The target was a type II toxin-antitoxin system RelE/ParE family toxin from Bradyrhizobium.

Target sequence: MGQARAVKVRYTKRALAQIDQVLTYIEARSPQGAGHMRDRIVALIELLETYPHAGRTTTRAYVRRLLVNPHPYLIDYRVTETEIVIMRFRHAARRPPRAR

Starting minibinder sequence: MSPEKRKRVKALRKELEALKKEAYELLKKSGLSEKEKNAYRLIINNFGVFYPEEKEQIRRGEGDAEEEYRNDIAFLKQIIAFVRKN

A model of the two together, with the target as the first chain:
Amino acid sequence: MGQARAVKVRYTKRALAQIDQVLTYIEARSPQGAGHMRDRIVALIELLETYPHAGRTTTRAYVRRLLVNPHPYLIDYRVTETEIVIMRFRHAARRPPRAR
Amino acid sequence: MSPEKRKRVKALRKELEALKKEAYELLKKSGLSEKEKNAYRLIINNFGVFYPEEKEQIRRGEGDAEEEYRNDIAFLKQIIAFVRKN
Repeated sequence: MGQARAVKVRYTKRALAQIDQVLTYIEARSPQGAGHMRDRIVALIELLETYPHAGRTTTRAYVRRLLVNPHPYLIDYRVTETEIVIMRFRHAARRPPRAR
Repeated sequence: MSPEKRKRVKALRKELEALKKEAYELLKKSGLSEKEKNAYRLIINNFGVFYPEEKEQIRRGEGDAEEEYRNDIAFLKQIIAFVRKN
């Protein structure tokens, strides 16, 4: 907790598009809900700077996963000594797209 | 998973649940902003949670529930220490 880290956070183009898609989807149903979800995403990603390894490990090396409530959305991110890369944002129940 | 490892995982799960209760109470009493409290609740909510995909990985021997619980406990103890300061 008290250790300083030289960790930069960045987003892939895919992650940004996925976040935008989900927020647009939620906004169509609840503008207030979209605002709350945006705030939660920002707050969690800011905490990753302090706790870069807080997410669950996955089968892919260096890739970790966090849940964002109240709808179980998942953040997949890669962490190294120097950076956190937000890779994907998706609903937990949604089947991953086929690799192409 | 061996009977011995299953027993250790059960004990770790109990410890984690107790620590989560403590963390939530400390957050309630803390001087942190409501936005900060909500962010910490969200990250703590992740601890000890395995979705069907993750459970299936552990069942196939591709994950380690004991290691995941130990990591969660370690991070949660760091959070508790921070919240007590604030």

Nothing here was measured; all structures and binding effects were computed predictions.

## Mutant 1: I43L

Upon I43L, the complex was predicted to form far more readily. In the binder's second helix, Ile43 had rested against target Leu44, Leu47 and Ala54. Leu43 kept both leucines and reached target Tyr51 in place of Ala54. Branching farther from the backbone may have suited both the helix and this hydrophobic patch better. The mutant became the parent sequence.

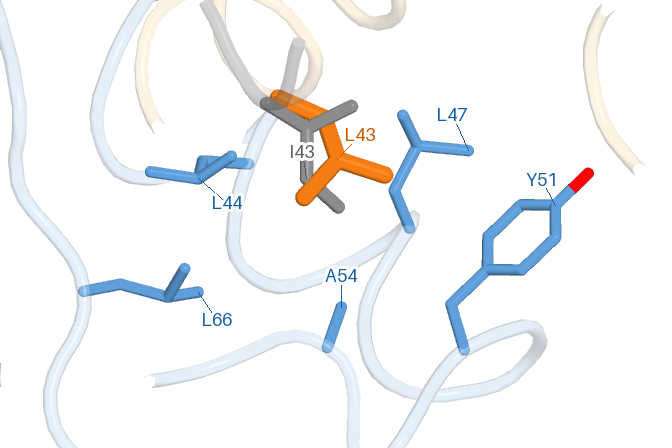
I43L beside target Leu44, Leu47, Tyr51 and Ala54, with the old side chain gray, the new one orange and target residues blue. The close-ups each come from a single predicted structure, whose polar contacts are dashed; only those that persist from model to model count as bonds in the text.

## Mutant 2: L42Q

In this binder, L42Q did not appreciably alter predicted binding. Leu42, also in the second helix, had lain against target Arg40 and Leu44. Glutamine kept Arg40, gave up Leu44 and hydrogen-bonded to the backbone of target Asn69, while binder Asn45 lost its packing there. The polar gain possibly offset the lost packing. The parent sequence was kept.

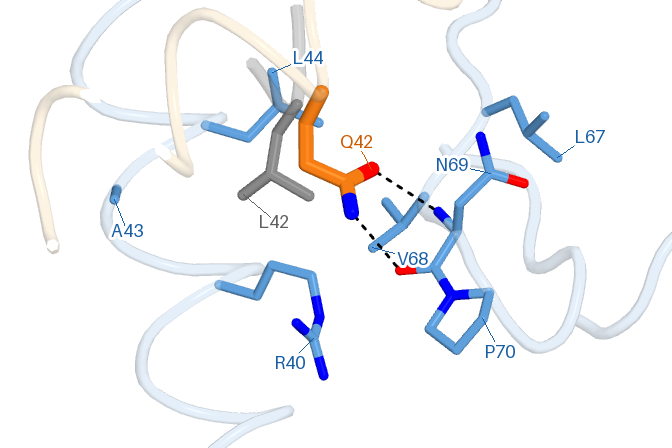
L42Q with target Arg40, Leu44 and Asn69.

## Mutant 3: F47D

Modeling suggested that, upon F47D, the binder lost much of its affinity. Phe47, in the loop after the second helix, had only grazed target Ala54 and Arg56, too little to explain the loss, and the mutant could not be placed reliably on the target. The ring may have supported the binder's own fold in a way a small, charged side chain could not. The replacement was dropped.

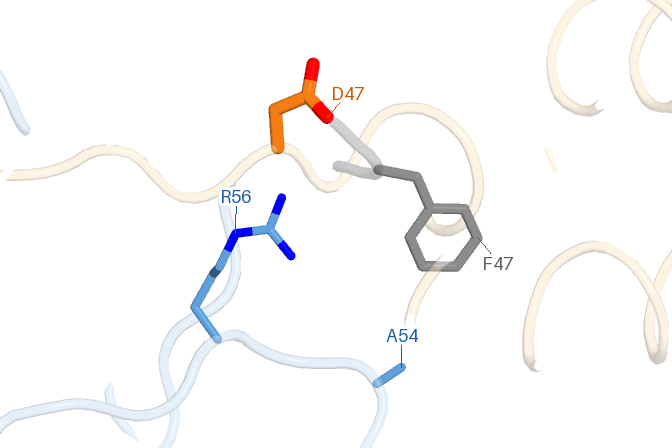
F47D overlaid on the parent's pose, near target Ala54 and Arg56.

## Mutant 4: N45Q

Predicted binding strength for the N45Q mutant seemed level with that of the parent sequence. Asn45, in the binder's second helix, had leaned on target Asn69, and the longer glutamine hydrogen-bonded to it instead. Binder Glu68 also picked up contact with target Thr57. Either amide apparently served here, and Asn45 was retained.

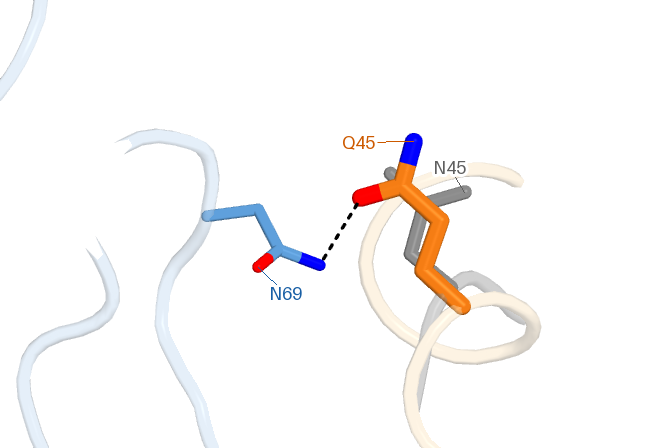
N45Q next to target Asn69.

## Mutant 5: N46R

N46R rendered the binder far less potent at binding the target in the model. At the end of the second helix, Asn46 had nestled against target Leu66 and Leu67 and hydrogen-bonded to the Leu67 backbone. Arginine kept only the Leu67 packing. Binder Leu43 shifted from target Leu44 and Tyr51 to Ala54, and binder Asn71 lost its hydrogen bond to the target His53 backbone. The long, charged side chain probably disturbed a close fit, and it was not kept.

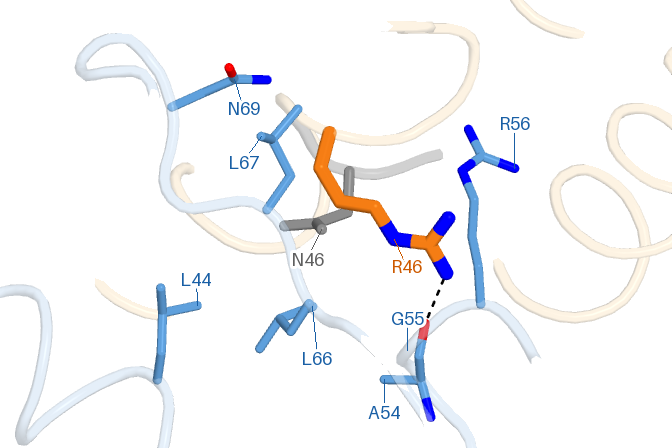
N46R among target Leu44, Ala54, Leu66 and Leu67.

## Mutant 6: E53R

Upon E53R, the modeled complex formed about as readily as before. Glu53, in the binder's third helix, had made a salt bridge with target Arg65. Arginine lost it and sat near the like charge of target Arg90, while binder Tyr51 gained contact with target Ala92. Tolerance of a charge reversal suggested that this salt bridge contributed little. The parent sequence stayed unchanged.

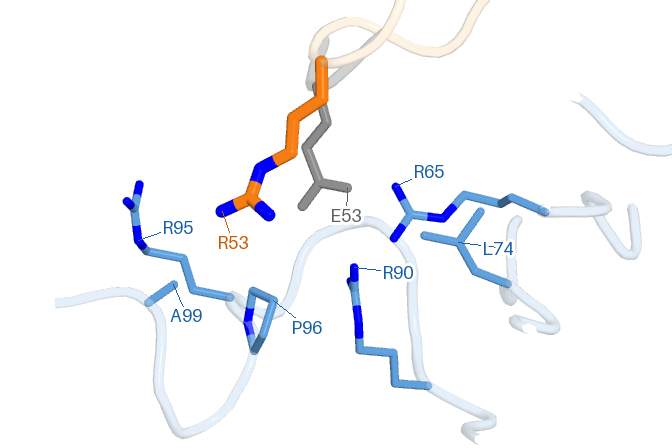
E53R with target Arg65 and Arg90.

## Mutant 7: L43M

In this binder, L43M left computed binding essentially unaltered. Like leucine, methionine touched target Leu44 and Leu47, but it exchanged Tyr51 for Ala54. The backbone of binder Asn46 gained a hydrogen bond to target Arg56, and binder Glu68 met target Thr57. A flexible hydrophobic chain without isoleucine's early branch seemed to fit equally well. Leu43 remained.

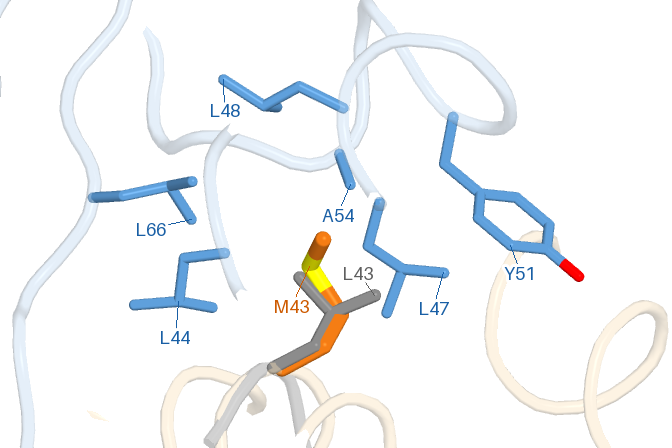
L43M against target Leu44, Leu47, Tyr51 and Ala54.

## Mutant 8: Y51T

Modeling suggested that, upon Y51T, the binder gained affinity. In the binder's loop, Tyr51 had only brushed target Leu67, and threonine made similarly faint contact with target Arg65, Leu67, Leu74 and Ala92. The clearer change lay nearby, where target Arg65 gained hydrogen bonds to binder Asn46 and the binder Val49 backbone, plus a salt bridge with binder Glu54. Removing the ring may have let that arginine settle among polar partners. Y51T joined I43L in the parent sequence.

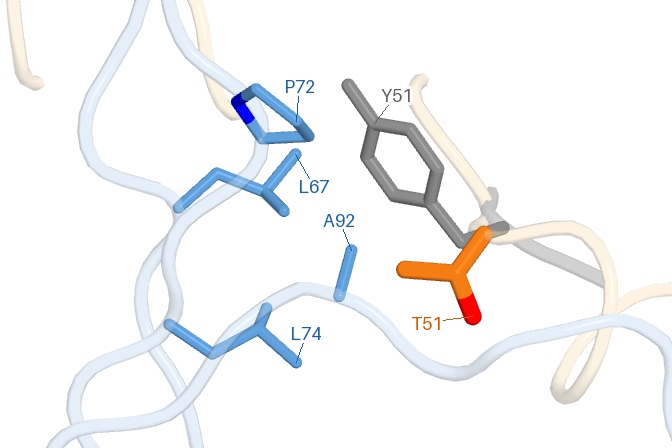
Y51T near target Leu67, Leu74 and Ala92.

## Mutant 9: L43K

Computed binding strength for the L43K mutant was far lower than for the parent sequence. In that parent, Leu43 contacted target Leu47, Tyr51 and Ala54. Lysine lay along target Leu47, Ala54 and Leu66 and hydrogen-bonded to the Ala54 backbone, while binder Ile79 lost touch with target Tyr51. The hydrogen bond probably could not repay the cost of placing a charge in a hydrophobic patch. Lysine was not carried forward.

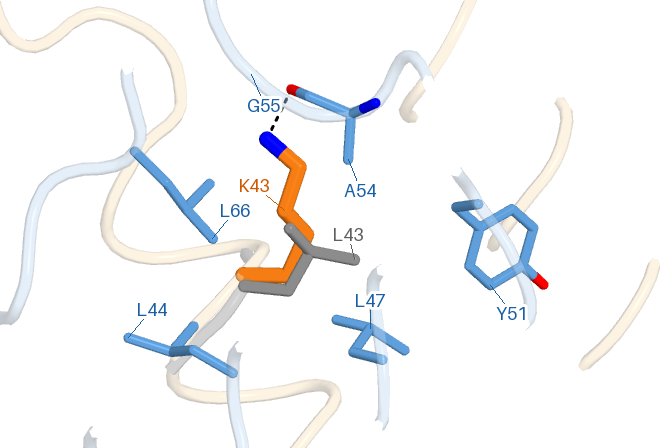
L43K with target Leu47, Tyr51, Ala54 and Leu66.

## Mutant 10: Y40V

Y40V was predicted to render the binder less potent at binding the target. From the second helix, Tyr40 had packed against target Leu47 and Tyr51 and hydrogen-bonded to the latter. Valine only just reached Leu47, so it apparently lacked both the length and the hydroxyl that this site used. New contact between binder Thr51 and target Leu74 did not compensate, and Tyr40 stayed.

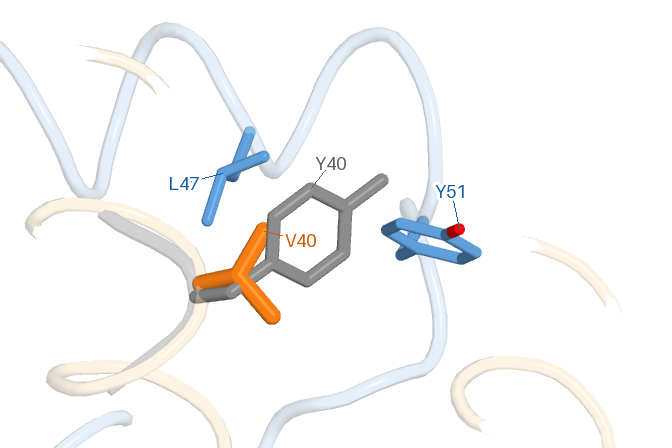
Y40V facing target Leu47 and Tyr51.

## Mutant 11: F82V

Upon F82V, the complex was expected to form about as readily as with the parent sequence. Phe82, in the binder's fourth helix, had merely skimmed target Tyr51, and valine did the same. The ring seemed to add little at this edge of the interface. The replacement was not adopted.

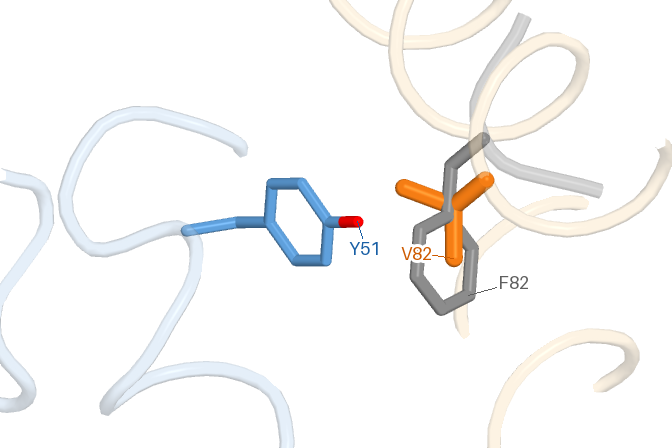
F82V near target Tyr51.

## Mutant 12: N46F

In this binder, N46F sharply reduced predicted binding. Phenylalanine spread over target Gly55, Arg56, Leu66 and Leu67 but could not make asparagine's hydrogen bonds to target Arg65 and the Leu67 backbone. Arg65 also lost its links to binder Val49 and Glu54. Broader packing appeared to be no substitute for this polar network, and Asn46 was kept.

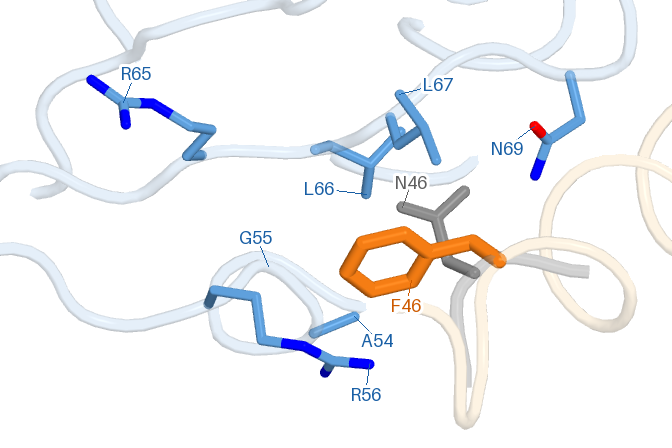
N46F among target Gly55, Arg56, Arg65, Leu66 and Leu67.

## Mutant 13: N46L

Modeling suggested that, upon N46L, the binder suffered a large loss of affinity. Leucine, close to asparagine in size, touched target Leu66, Leu67 and Asn69 without hydrogen bonding. Binder Val49 lost its hold on target Arg65 and Leu67, and binder Leu43 left target Tyr51, although binder Glu54 gained contact with target Arg56. Arginine, phenylalanine and leucine had all forfeited the bond to the Leu67 backbone, which pointed to a need for the amide itself. The parent sequence stood.

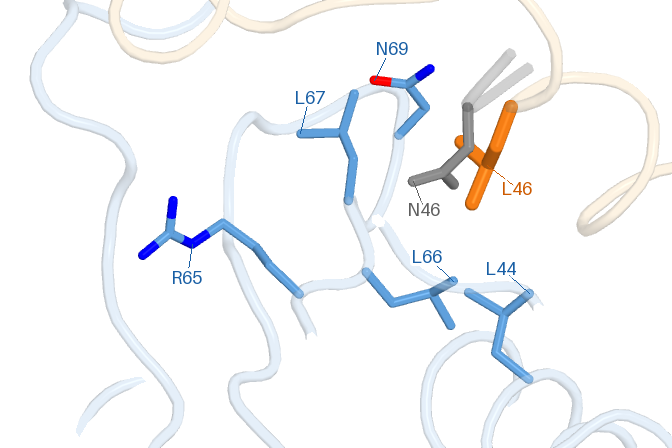
N46L with target Arg65, Leu66, Leu67 and Asn69.

## Mutant 14: P52L

Modeled binding strength for the P52L mutant seemed on a par with the parent sequence. Pro52, at the start of the binder's third helix, had made no lasting target contact. Leucine reached Arg94, in a loop near the target's C-terminus, where packing against a probably mobile side chain may have been worth little. Pro52 was retained.

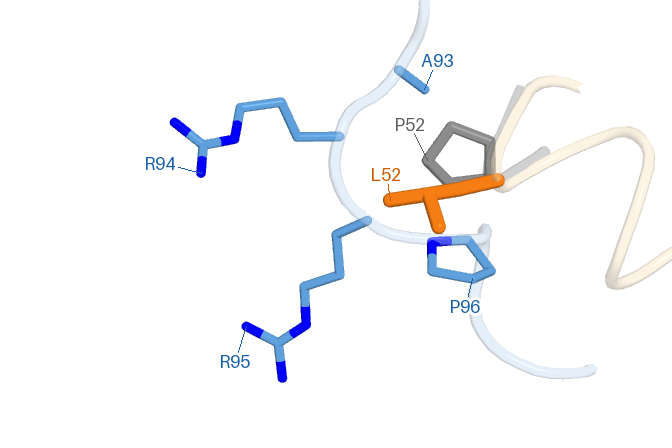
P52L beside target Ala93, Arg94, Arg95 and Pro96.

## Mutant 15: L43H

L43H made the binder far less potent in predicted binding. Histidine contacted target Leu44, Leu47, Leu48 and Leu66 and hydrogen-bonded to the Leu44 backbone, but gave up leucine's contacts with target Tyr51 and Ala54. Binder Phe75 and Ile79 also parted from target His53 and Tyr51, respectively. As with lysine, a polar group seemed to suit this patch poorly and to unsettle the fourth helix's packing. The replacement was discarded.

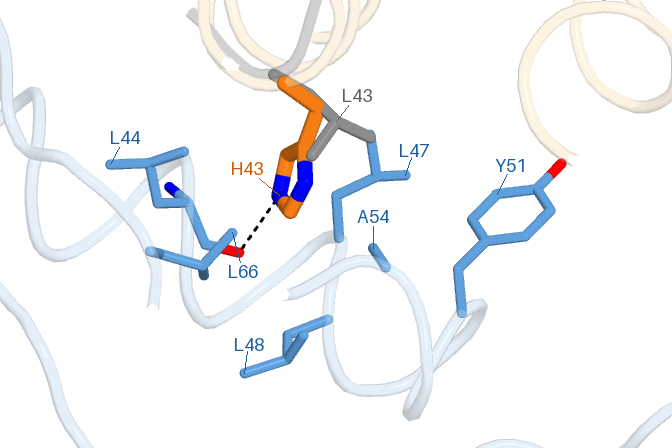
L43H among target Leu44, Leu47, Leu48, Tyr51, Ala54 and Leu66.

## Mutant 16: T51L

Upon T51L, the predicted complex formed about as readily as before. Binder Thr51 had touched the target only lightly, whereas leucine packed against target Leu74. Their similar showing suggested that the benefit of Y51T came from removing the bulky ring rather than from threonine's hydroxyl. Thr51 stayed in the parent sequence.

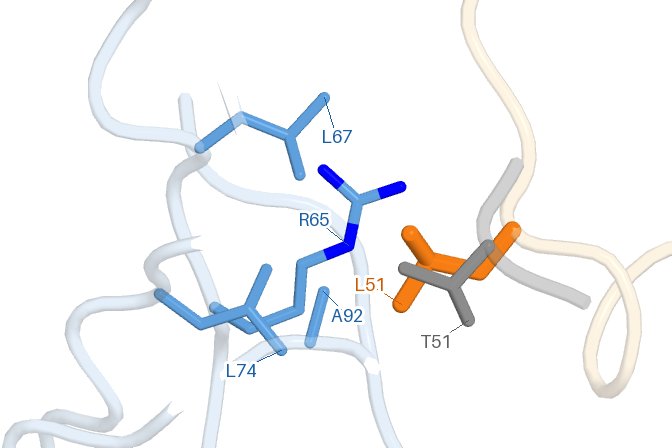
T51L with target Arg65, Leu67, Leu74 and Ala92.

## Mutant 17: Q57G

In this binder, Q57G made no clear difference to modeled binding. Gln57, in the third helix, had made glancing contact with target Thr59, and glycine had no persistent partner on the target. That contact appeared dispensable, but removing it brought no advantage, and Gln57 was kept.

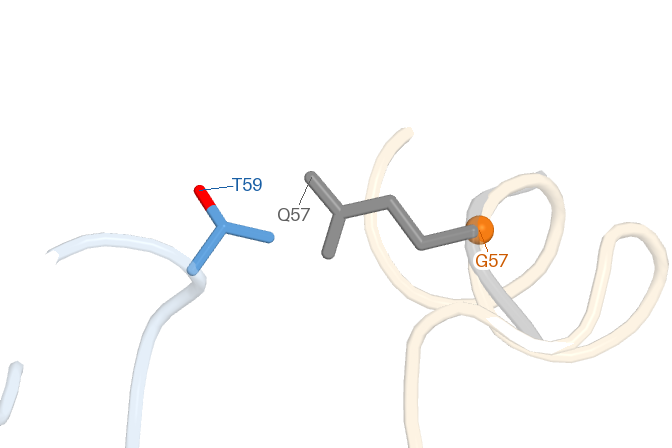
Q57G near target Thr59.

## Mutant 18: F75V

Modeling suggested that, upon F75V, the binder gained affinity for the target. Phe75, in the fourth helix, had covered target Tyr51, His53 and Ala54, and valine kept Tyr51 and Ala54. Binder Leu43 now reached target Leu66, while binder Glu68 packed against target Thr57 and hydrogen-bonded to its backbone. The smaller side chain may have allowed the surrounding surfaces to sit closer. The replacement was carried forward.

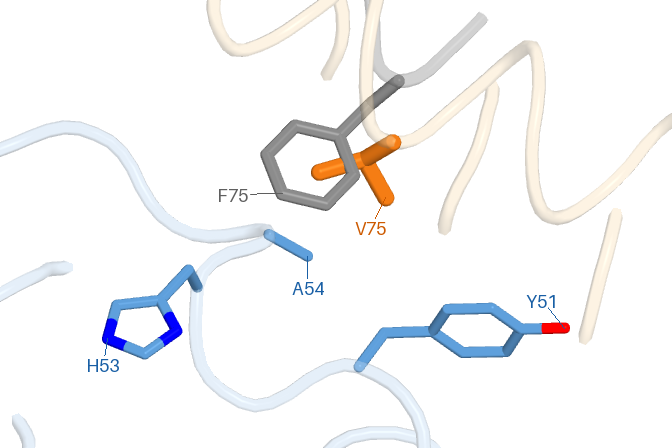
F75V against target Tyr51, His53 and Ala54.

## Final sequence and target preferences

The highest-ranked design carried I43L, Y51T and F75V. It was predicted to bind far better than the starting sequence, with a confidently modeled interface.

Final sequence: MSPEKRKRVKALRKELEALKKEAYELLKKSGLSEKEKNAYRLLINNFGVFTPEEKEQIRRGEGDAEEEYRNDIAVLKQIIAFVRKN

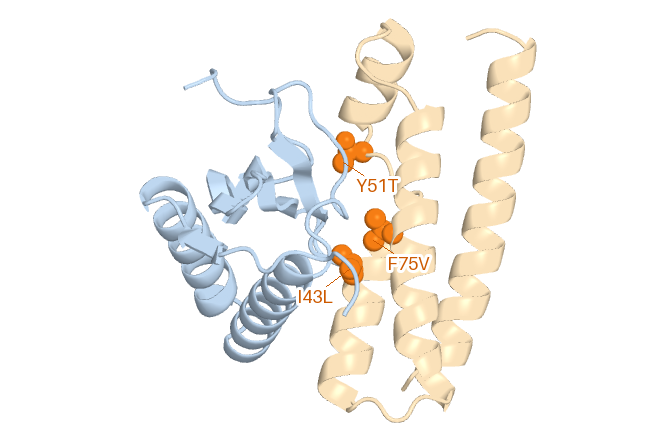
The whole final complex, with the target pale blue, the binder pale orange and the side chains from I43L, Y51T and F75V as orange spheres.

The predictions favored a binder that covered the target's hydrophobic patch of Leu44, Leu47, Tyr51, Ala54 and Leu66. At binder position 43, leucine did this far better than isoleucine, and methionine matched leucine. Alongside it, tyrosine was preferred to valine at position 40, and valine to phenylalanine at position 75.

They also favored a polar anchor, with binder Asn46 bonded to the target Leu67 backbone and to target Arg65, which binder Glu54 and the Val49 backbone held as well. Threonine or leucine, rather than tyrosine, suited nearby binder position 51. Binder Glu68 and Asp72 formed salt bridges with target Arg56, though neither was varied.

Binder positions 42, 45, 52, 53, 57 and 82 each tolerated the replacement tried, without predicted gain. The changes the predictions most disfavored were lysine or histidine at position 43, aspartate in place of Phe47, and arginine, phenylalanine or leucine in place of Asn46.